Review of minibinder variants against a DUF3179 domain-containing protein

The target was a DUF3179 domain-containing protein from Chloroflexota.

Target sequence: MFRGKLDDRLPPVERVVGLNIGDTAVAYPFTLFESITVINDSIADTDIVIFYAPDTLSAFLGEFASDSPAVGSTGVYDPNLDGRRLTFEAKGGSIVDEQTGSEWNIFGEATSGPLEGSVLSPIIHANHFWFAWRVFYPDTAVKRLGESAN

Starting binder sequence: SMLKNFLIEQVAEFMRYKRPDKAFKYLEALINILEDEGISPREVMEDAYRIAKKRGYDVDGIIDLMLRILKEEFGYDLSDIKRNN

Backbone model:
């Protein structure tokens, strides 16, 4: 009987936000975004923030749109702006930085408040199925709610 | 289905990355999922190739390897996909 080597930390068709920074690979399962829409973190001493916007791409999946479940989109950014690290939280359907109270969109742009007009620098990320991400990065970490920061 | 559409998109992106060193393990995992879900490997590969070509990705080399692996290792002869697209 042949036993395949399955990495069962996540279901094979679980979607993940994948980041590879300084040869450190990390997967953020989309199930994290069932509870929260903003993740503040650091990977290999690089500060990051992840924004999740549910249902932003359902129109692009258009065929039989009534039968298509909503899909989310993600933005990953450097949270350092003007020499300080911002931290972000979801508030009433908006993304808000805790330092100034400015509101931000999924594209990393401040749309109101003291930082209006500012733009966060994007960080390259990939949205993959878990089975694919682990083929590229077998040693990847997987983030879970309640894990130690940084 | 939603899963099928996501898989088609991911396969098109795999072709763009041109990772022949990962092709066997990727296809092994993909085929296992497609068989478990009852999704046609032909449909996924053909639609992914069509999308990759439409997007202007240069995928002719990697698709040849992938089609060879599918035929020789998994028994799926999809070699006509390039002629039909």
């Amino acid at each position: 009987m042949f036993r395949g080597k399955l990495d069962d930390r996540l279901p094979p068709v679980e979607r993940v936000v994948g980041l590879n920074i300084g040869d450190t690979a990390v997967a953020y399962p989309f199930t994290l975004f069932e509870s929260i829409t903003v993740i503040n973190d650091s990977i290999a001493d690089t500060d990051i923030v992840i924004f999740y916007a549910p249902d932003t791409l359902s129109a692009f999946l258009g065929e039989f749109a009534s039968d298509s479940p909503a899909v989310g989109s993600t933005g990953v950014y450097d949270p350092n702006l003007d020499g300080r690290r911002l931290t972000f939280e979801a508030k009433g359907g908006s993304i808000v930085d805790e330092q100034t109270g400015s509101e931000w969109n999924i594209f990393g742009e401040a749309t109101s408040g003291p930082l209006e007009g500012s733009v966060l620098s994007p960080i390259i990320h990939a949205n993959h199925f878990w089975f694919a991400w682990r083929v590229f990065y077998p040693d990847t970490a997987v983030k879970r709610l309640g894990e130690s920061a940084n | 289905s939603m899963l099928k559409n996501f898989l088609i998109e991911q396969v098109a992106e795999f072709m763009r990355y041109k990772r022949p060193d990962k092709a066997f393990k990727y296809l092994e995992a993909l085929i296992n999922i497609l068989e478990d879900e009852g999704i046609s490997p032909r449909e996924v590969m053909e639609d992914a190739y069509r999308i990759a070509k439409k997007r202007g990705y240069d995928v002719d080399g990697i698709i040849d390897l992938m089609l060879r692996i599918l035929k020789e290792e998994f028994g799926y002869d999809l070699s006509d996909i390039k002629r039909n697209n």

All structures and outcomes described here were computed rather than measured, and real binding may differ.

1. The substitution L7K, made in the starting binder as the first template, was strongly disfavored by the calculation. L7, in the binder's first helix, had rested against the aromatic rings of target F129 and F131. The lysine variant could not be placed reliably on the target, so its contacts were unknown. A likely cause was the cost of taking a charged amine out of water and setting it against a nonpolar surface. The template, meaning the best design so far, kept its leucine.

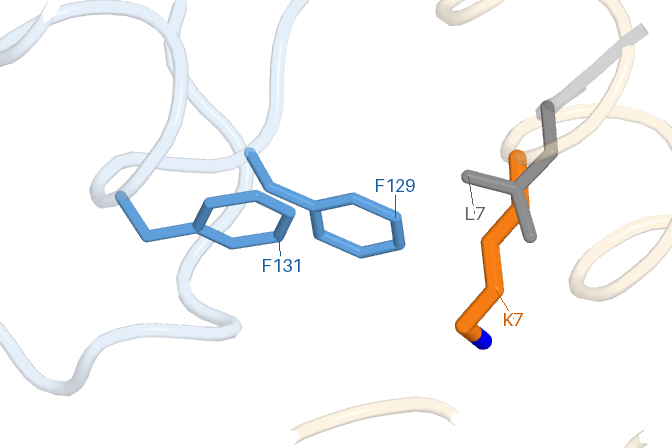
L7K is shown beside target F129 and F131, with the old side chain in gray, the new one in orange and the target residues in blue. Each close-up shows one of several predicted models, with close polar atoms joined by dashes; the text follows the consensus of the predictions, so the two can differ.

2. Q10M/Y17F was predicted to impair binding. Both positions lay in the first helix, where Q10 had sat against target F129 and A132, while Y17 had only grazed target H128 and F136. The model found no dependable arrangement for the new complex. Each substitution removed a hydrogen-bonding group, the amide at position 10 and the hydroxyl at position 17. The closer involvement of Q10 made it the more natural suspect, but the two effects could not be separated, and neither substitution was kept.

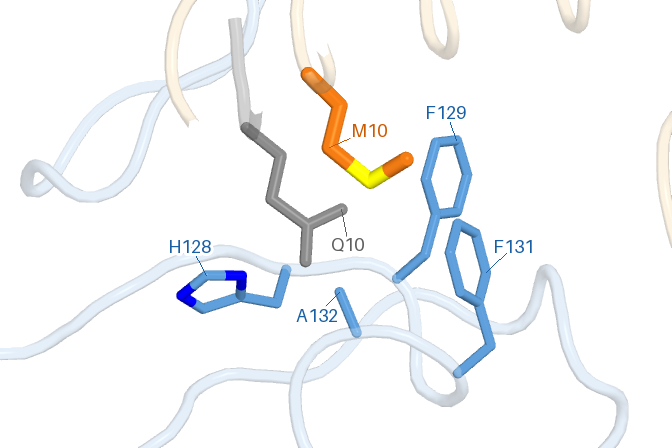
Q10M is shown with target H128, F129, F131 and A132.

3. With L7W, the design was far less likely to bind, by the model. The leucine's contacts with target F129 and F131 gave way to a complex too uncertain to interpret. Tryptophan is largely nonpolar, so the charge argument offered for lysine could not apply. Its broad, rigid indole was probably too large for the space beside the two target rings, suggesting that shape mattered here as well as hydrophobicity. L7 stayed.

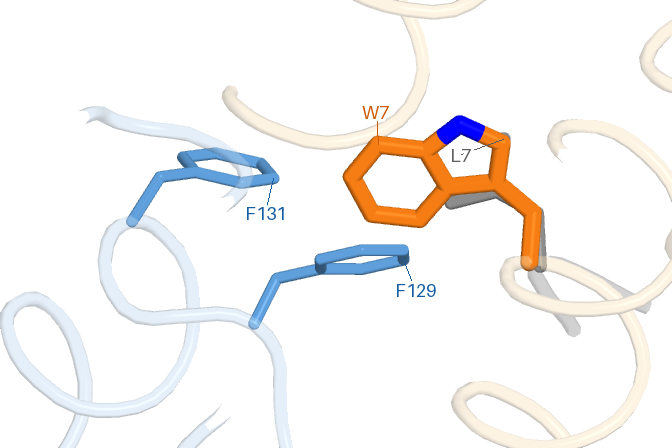
Target F129 and F131 are drawn around the binder's L7W substitution.

4. Predicted affinity was higher with Q10E. The glutamate preserved the glutamine's packing against target F129 and A132 and added a hydrogen bond to target H128. The two side chains are nearly the same size, but a carboxylate is a stronger hydrogen-bond acceptor than an amide. It plausibly gave the histidine a better partner without disturbing the existing fit. This variant became the template.

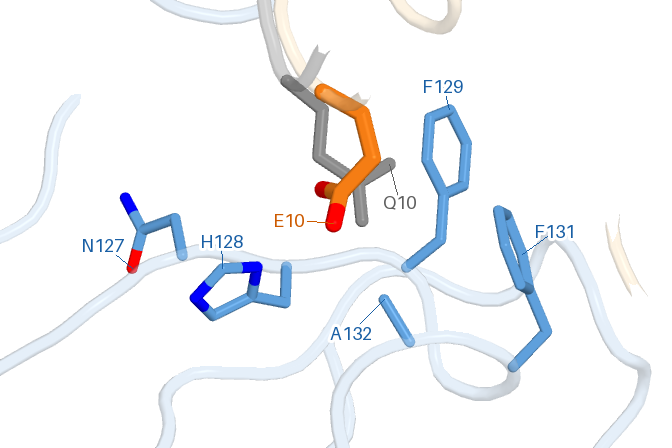
Q10E appears among target N127, H128, F129, F131 and A132.

5. F14L left predicted binding about the same. In the first helix, F14 had leaned on target F136, and the leucine maintained that contact while also reaching target H128. An aromatic ring therefore seemed unnecessary at this position, where an aliphatic side chain could cover the target phenylalanine about as well. The added contact brought no evident advantage, and the template retained F14.

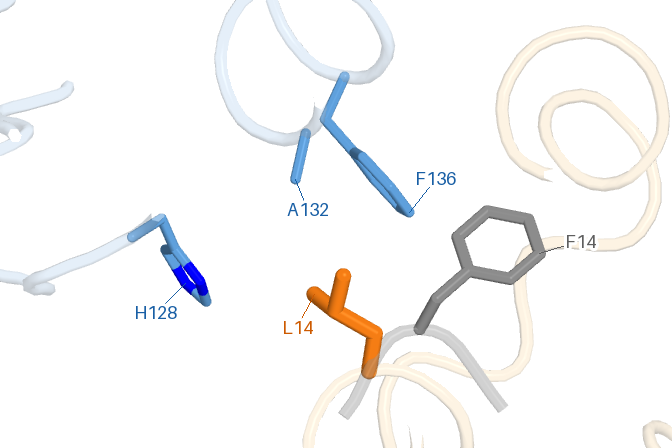
This view of F14L includes target H128, A132 and F136.

6. The calculation heavily disfavored L7Y. The tyrosine still met target F129 and F131, as the leucine had, and it extended to target V13. However, binder L3, one helical turn away, lost its contacts with target V13 and F129. The larger ring appeared to gain its reach at a neighbor's expense, and it also brought a hydroxyl into nonpolar surroundings. As with tryptophan, the result pointed to limited room at position 7, and the variant was set aside.

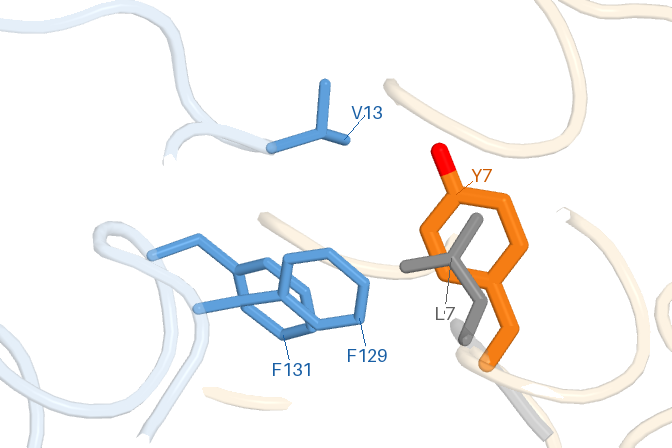
L7Y is drawn with target V13, F129 and F131.

7. For R19E/L30Q, predicted affinity was much lower. R19, in the loop after the binder's first helix, had lain against target F136, and L30, in the second helix, against target F131. No trustworthy placement emerged for the variant. One substitution reversed a charge and shortened the side chain beside an aromatic ring, while the other put a polar amide into a hydrophobic contact. Either could have been costly, and neither was tested alone. The template was unchanged.

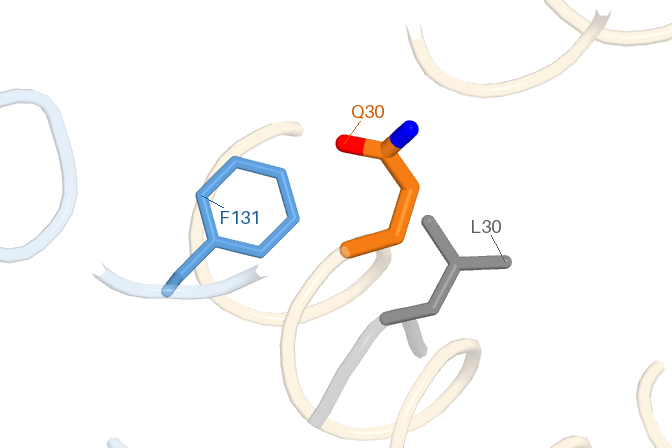
L30Q is shown next to target F131.

8. L3A made the design less likely to bind, by the model. Near the start of the first helix, L3 had spanned target V13 and F129, whereas the alanine only brushed F129. A methyl group was apparently too short to cover this hydrophobic patch, and alanine's high helix propensity did not make up for it. L3 was retained.

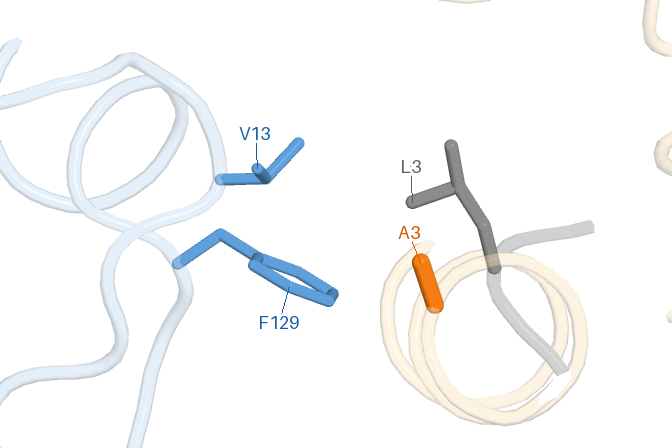
Target V13 and F129 accompany L3A in this close-up.

9. I33Y was disfavored by the calculation. From the second helix, I33 had nestled against target P12, V13 and F131. The tyrosine remained in touch with the two loop residues, P12 and V13, but lost F131 on the target's helix. The compact, branched isoleucine probably fitted the junction of these surfaces better than a long, flat ring could. The substitution was not carried forward.

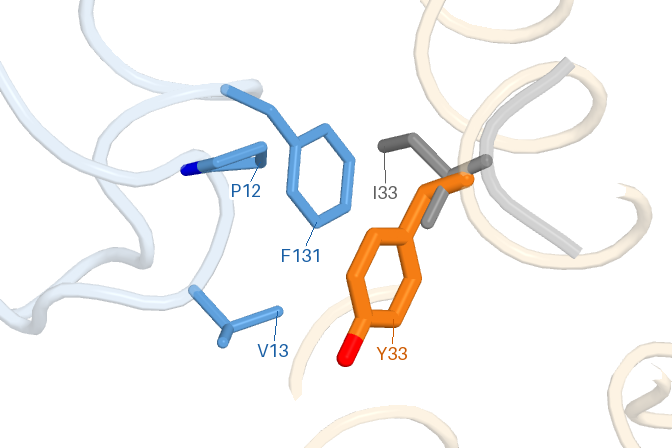
I33Y is pictured with target P12, V13 and F131.

10. Predicted affinity fell with L30Y. The leucine had packed against target F131, but the tyrosine made only glancing contact with it. Offering a ring to the target phenylalanine thus produced no useful stacking in the model, perhaps because the helix presented it at an unsuitable angle. A preference for a moderately sized aliphatic residue would also fit the earlier variant containing L30Q, although that one carried another substitution. L30 remained in the template.

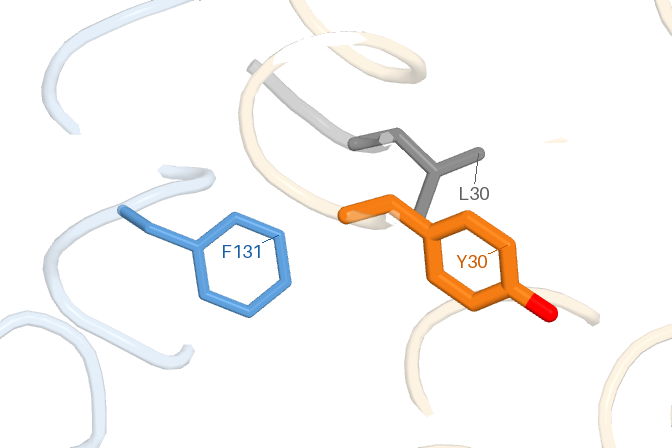
The close-up shows L30Y and target F131.

11. M2S was neither favored nor disfavored to any clear degree by the calculation. M2, at the tip of the first helix, had only skimmed target E63, and the serine had no consistent contact with the target. Elsewhere, binder E10 picked up a contact with target F131, without a net predicted benefit. Position 2 seemed to contribute little in this template, since a small polar residue served about as well as a long nonpolar one. The methionine was left in place.

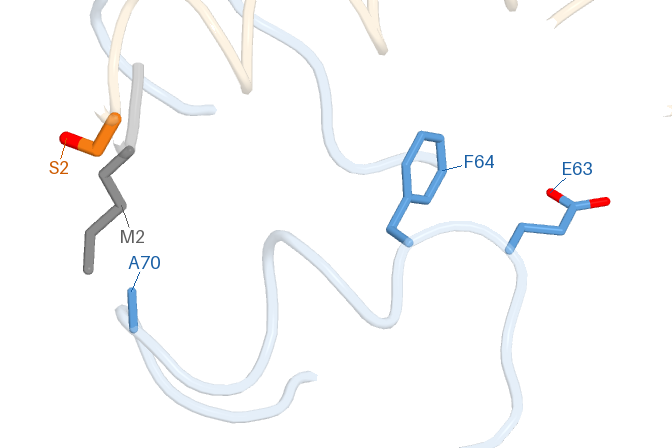
M2S is displayed with target E63, F64 and A70.

12. The model predicted that F6I would impair binding. In the current template, F6 of the first helix lay against target F129. The isoleucine kept that partner and added target P69, so the contacts alone did not explain the result. Isoleucine branches close to the backbone and may have covered F129 less effectively, or sat less comfortably in the helix. The variant was not adopted.

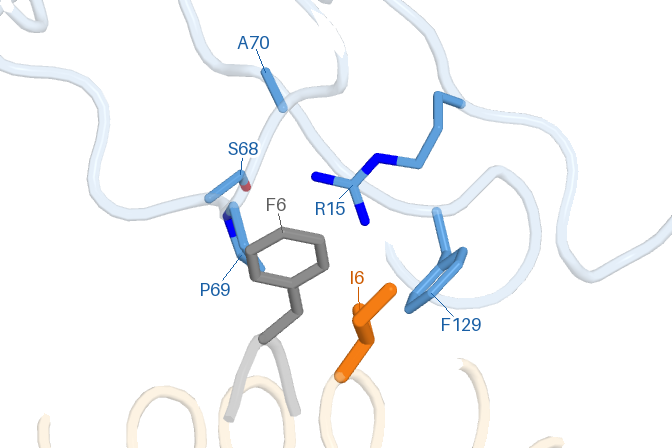
F6I appears with target R15, S68, P69, A70 and F129.

13. Y26F was predicted to improve binding. This second-helix residue packed against target F131 and A132 both before and after the substitution, so no new partner accounted for the gain. The only chemical difference was the loss of the hydroxyl, which had shown no hydrogen bond to the target. Removing it may have lowered the cost of burying the ring against a nonpolar stretch of the target's helix. Y26F joined Q10E in the template.

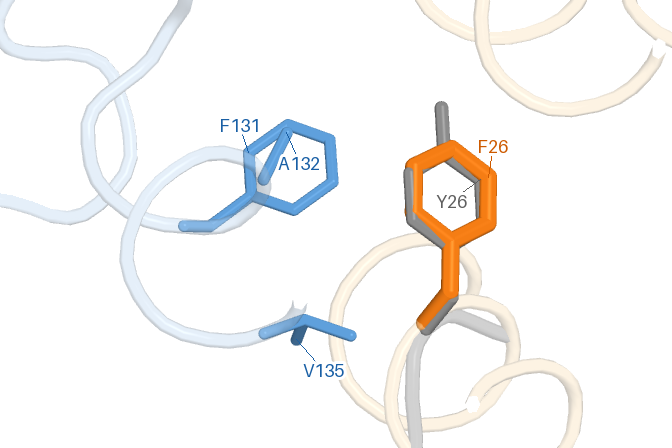
Target F131, A132 and V135 are shown around Y26F.

14. L7I/E10S was far less likely to bind than the template, by the model. I7 held on to target F129 but lost the leucine's contact with target F131. E10 had formed hydrogen bonds to target H128 and the backbone of target F129, while packing against both residues and target A132. The serine merely touched F129. Binder Y17 also lost its contact with target F136, and a new hydrogen bond from binder E28 to the backbone of target G4 did not compensate. Serine was probably too short to replace the glutamate, and isoleucine may have had the wrong branching to replace the leucine, but their shares of the loss were unresolved. Both substitutions were dropped.

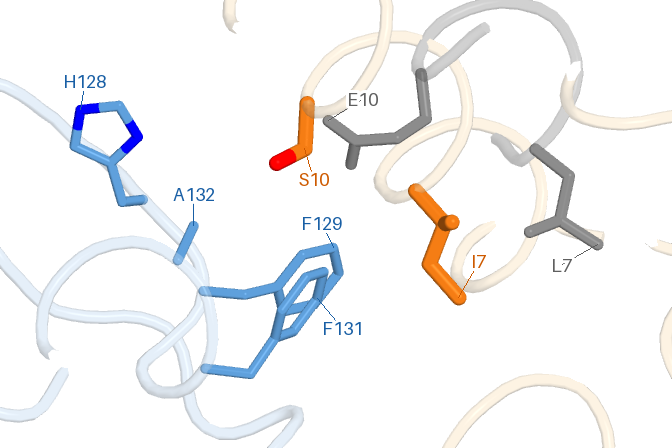
L7I/E10S is drawn with target H128, F129, F131 and A132.

15. The calculation favored F6M/Y17M. In this template, F6 had contacted target R15, P69 and F129, and M6 retained R15 and F129. Farther along the first helix, M17 lay against target F136, as Y17 had. The binder also shifted on the target, with its E10 gaining a salt bridge to target R15 and its F26 reaching target F136. Exchanging rigid rings for flexible, unbranched side chains may have let the helices settle into this position, which would be consistent with the different outcome for branched isoleucine at position 6. Neither methionine was tested alone, so the gain belonged to the pair, and both entered the template.

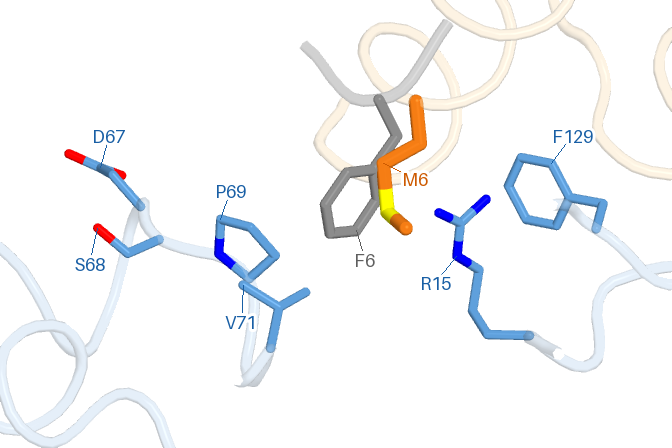
F6M is seen alongside target R15, D67, S68, P69, V71 and F129.

16. With K22R/K25V, predicted affinity was lower. In the second helix, K22 had donated a hydrogen bond to the backbone of target V135 and lain along target V135 and F136. The arginine touched target V135 and P138, without the hydrogen bond or the F136 contact. K25 had also rested on target V135, which the shorter valine scarcely reached. The binder moved, and its F26 lost contact with target F136. Side-chain reach and geometry seemed to matter here, since a positive charge at position 22 did not by itself preserve the lysine's interactions. The loss could not be assigned to either substitution, and both lysines stayed.

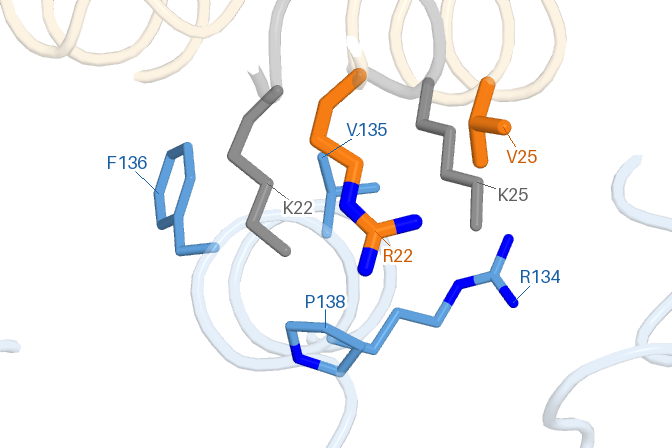
K22R/K25V is shown with target R134, V135, F136 and P138.

The best design overall was variant 15, which carried F6M/Q10E/Y17M/Y26F relative to the starting binder. Its predicted affinity was much higher than that of the start, and its interface was modelled with confidence.

Final binder sequence: SMLKNMLIEEVAEFMRMKRPDKAFKFLEALINILEDEGISPREVMEDAYRIAKKRGYDVDGIIDLMLRILKEEFGYDLSDIKRNN

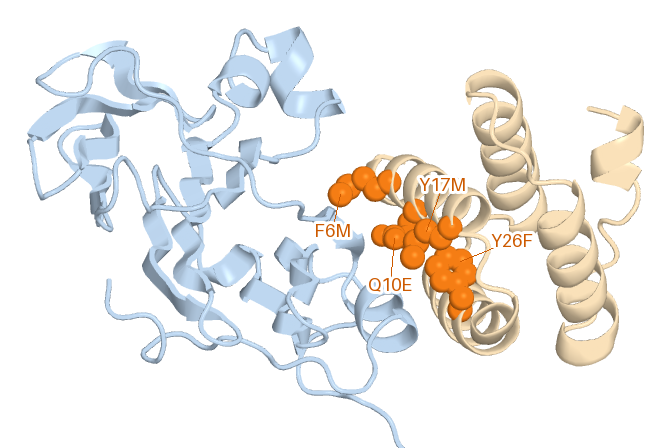
The whole final complex is shown with the target in pale blue, the binder in pale orange and the side chains that differ from the start as orange spheres.

The predictions favored a binder whose first two helices covered target V13, F129, F131, A132 and F136 with closely fitting nonpolar side chains. Binder L3, L7, L30 and I33 supplied the aliphatic part of this surface, with A29 also against target F131. Position 7 was especially demanding, with leucine strongly preferred over lysine, tryptophan and tyrosine. Phenylalanine was favored over tyrosine at position 26, and methionines at positions 6 and 17 were favored as a pair. Position 14 accepted phenylalanine or leucine. Position 2 tolerated serine when tested, although M2 lay against target S68 and P69 in the final complex.

Among polar residues, the predictions favored glutamate at binder position 10, where it could engage target R15, H128 and the backbone of F129. Lysines at positions 22 and 25, both beside target V135 and the former bonded to its backbone, were preferred to the arginine and valine pair. The calculations argued against charge or aromatic bulk at position 7, tyrosine at positions 30 and 33, isoleucine at position 6 and shortening L3 to alanine. With less certainty, because the evidence came from paired substitutions, they also argued against methionine or serine at position 10, isoleucine at position 7, glutamate at position 19 and glutamine at position 30.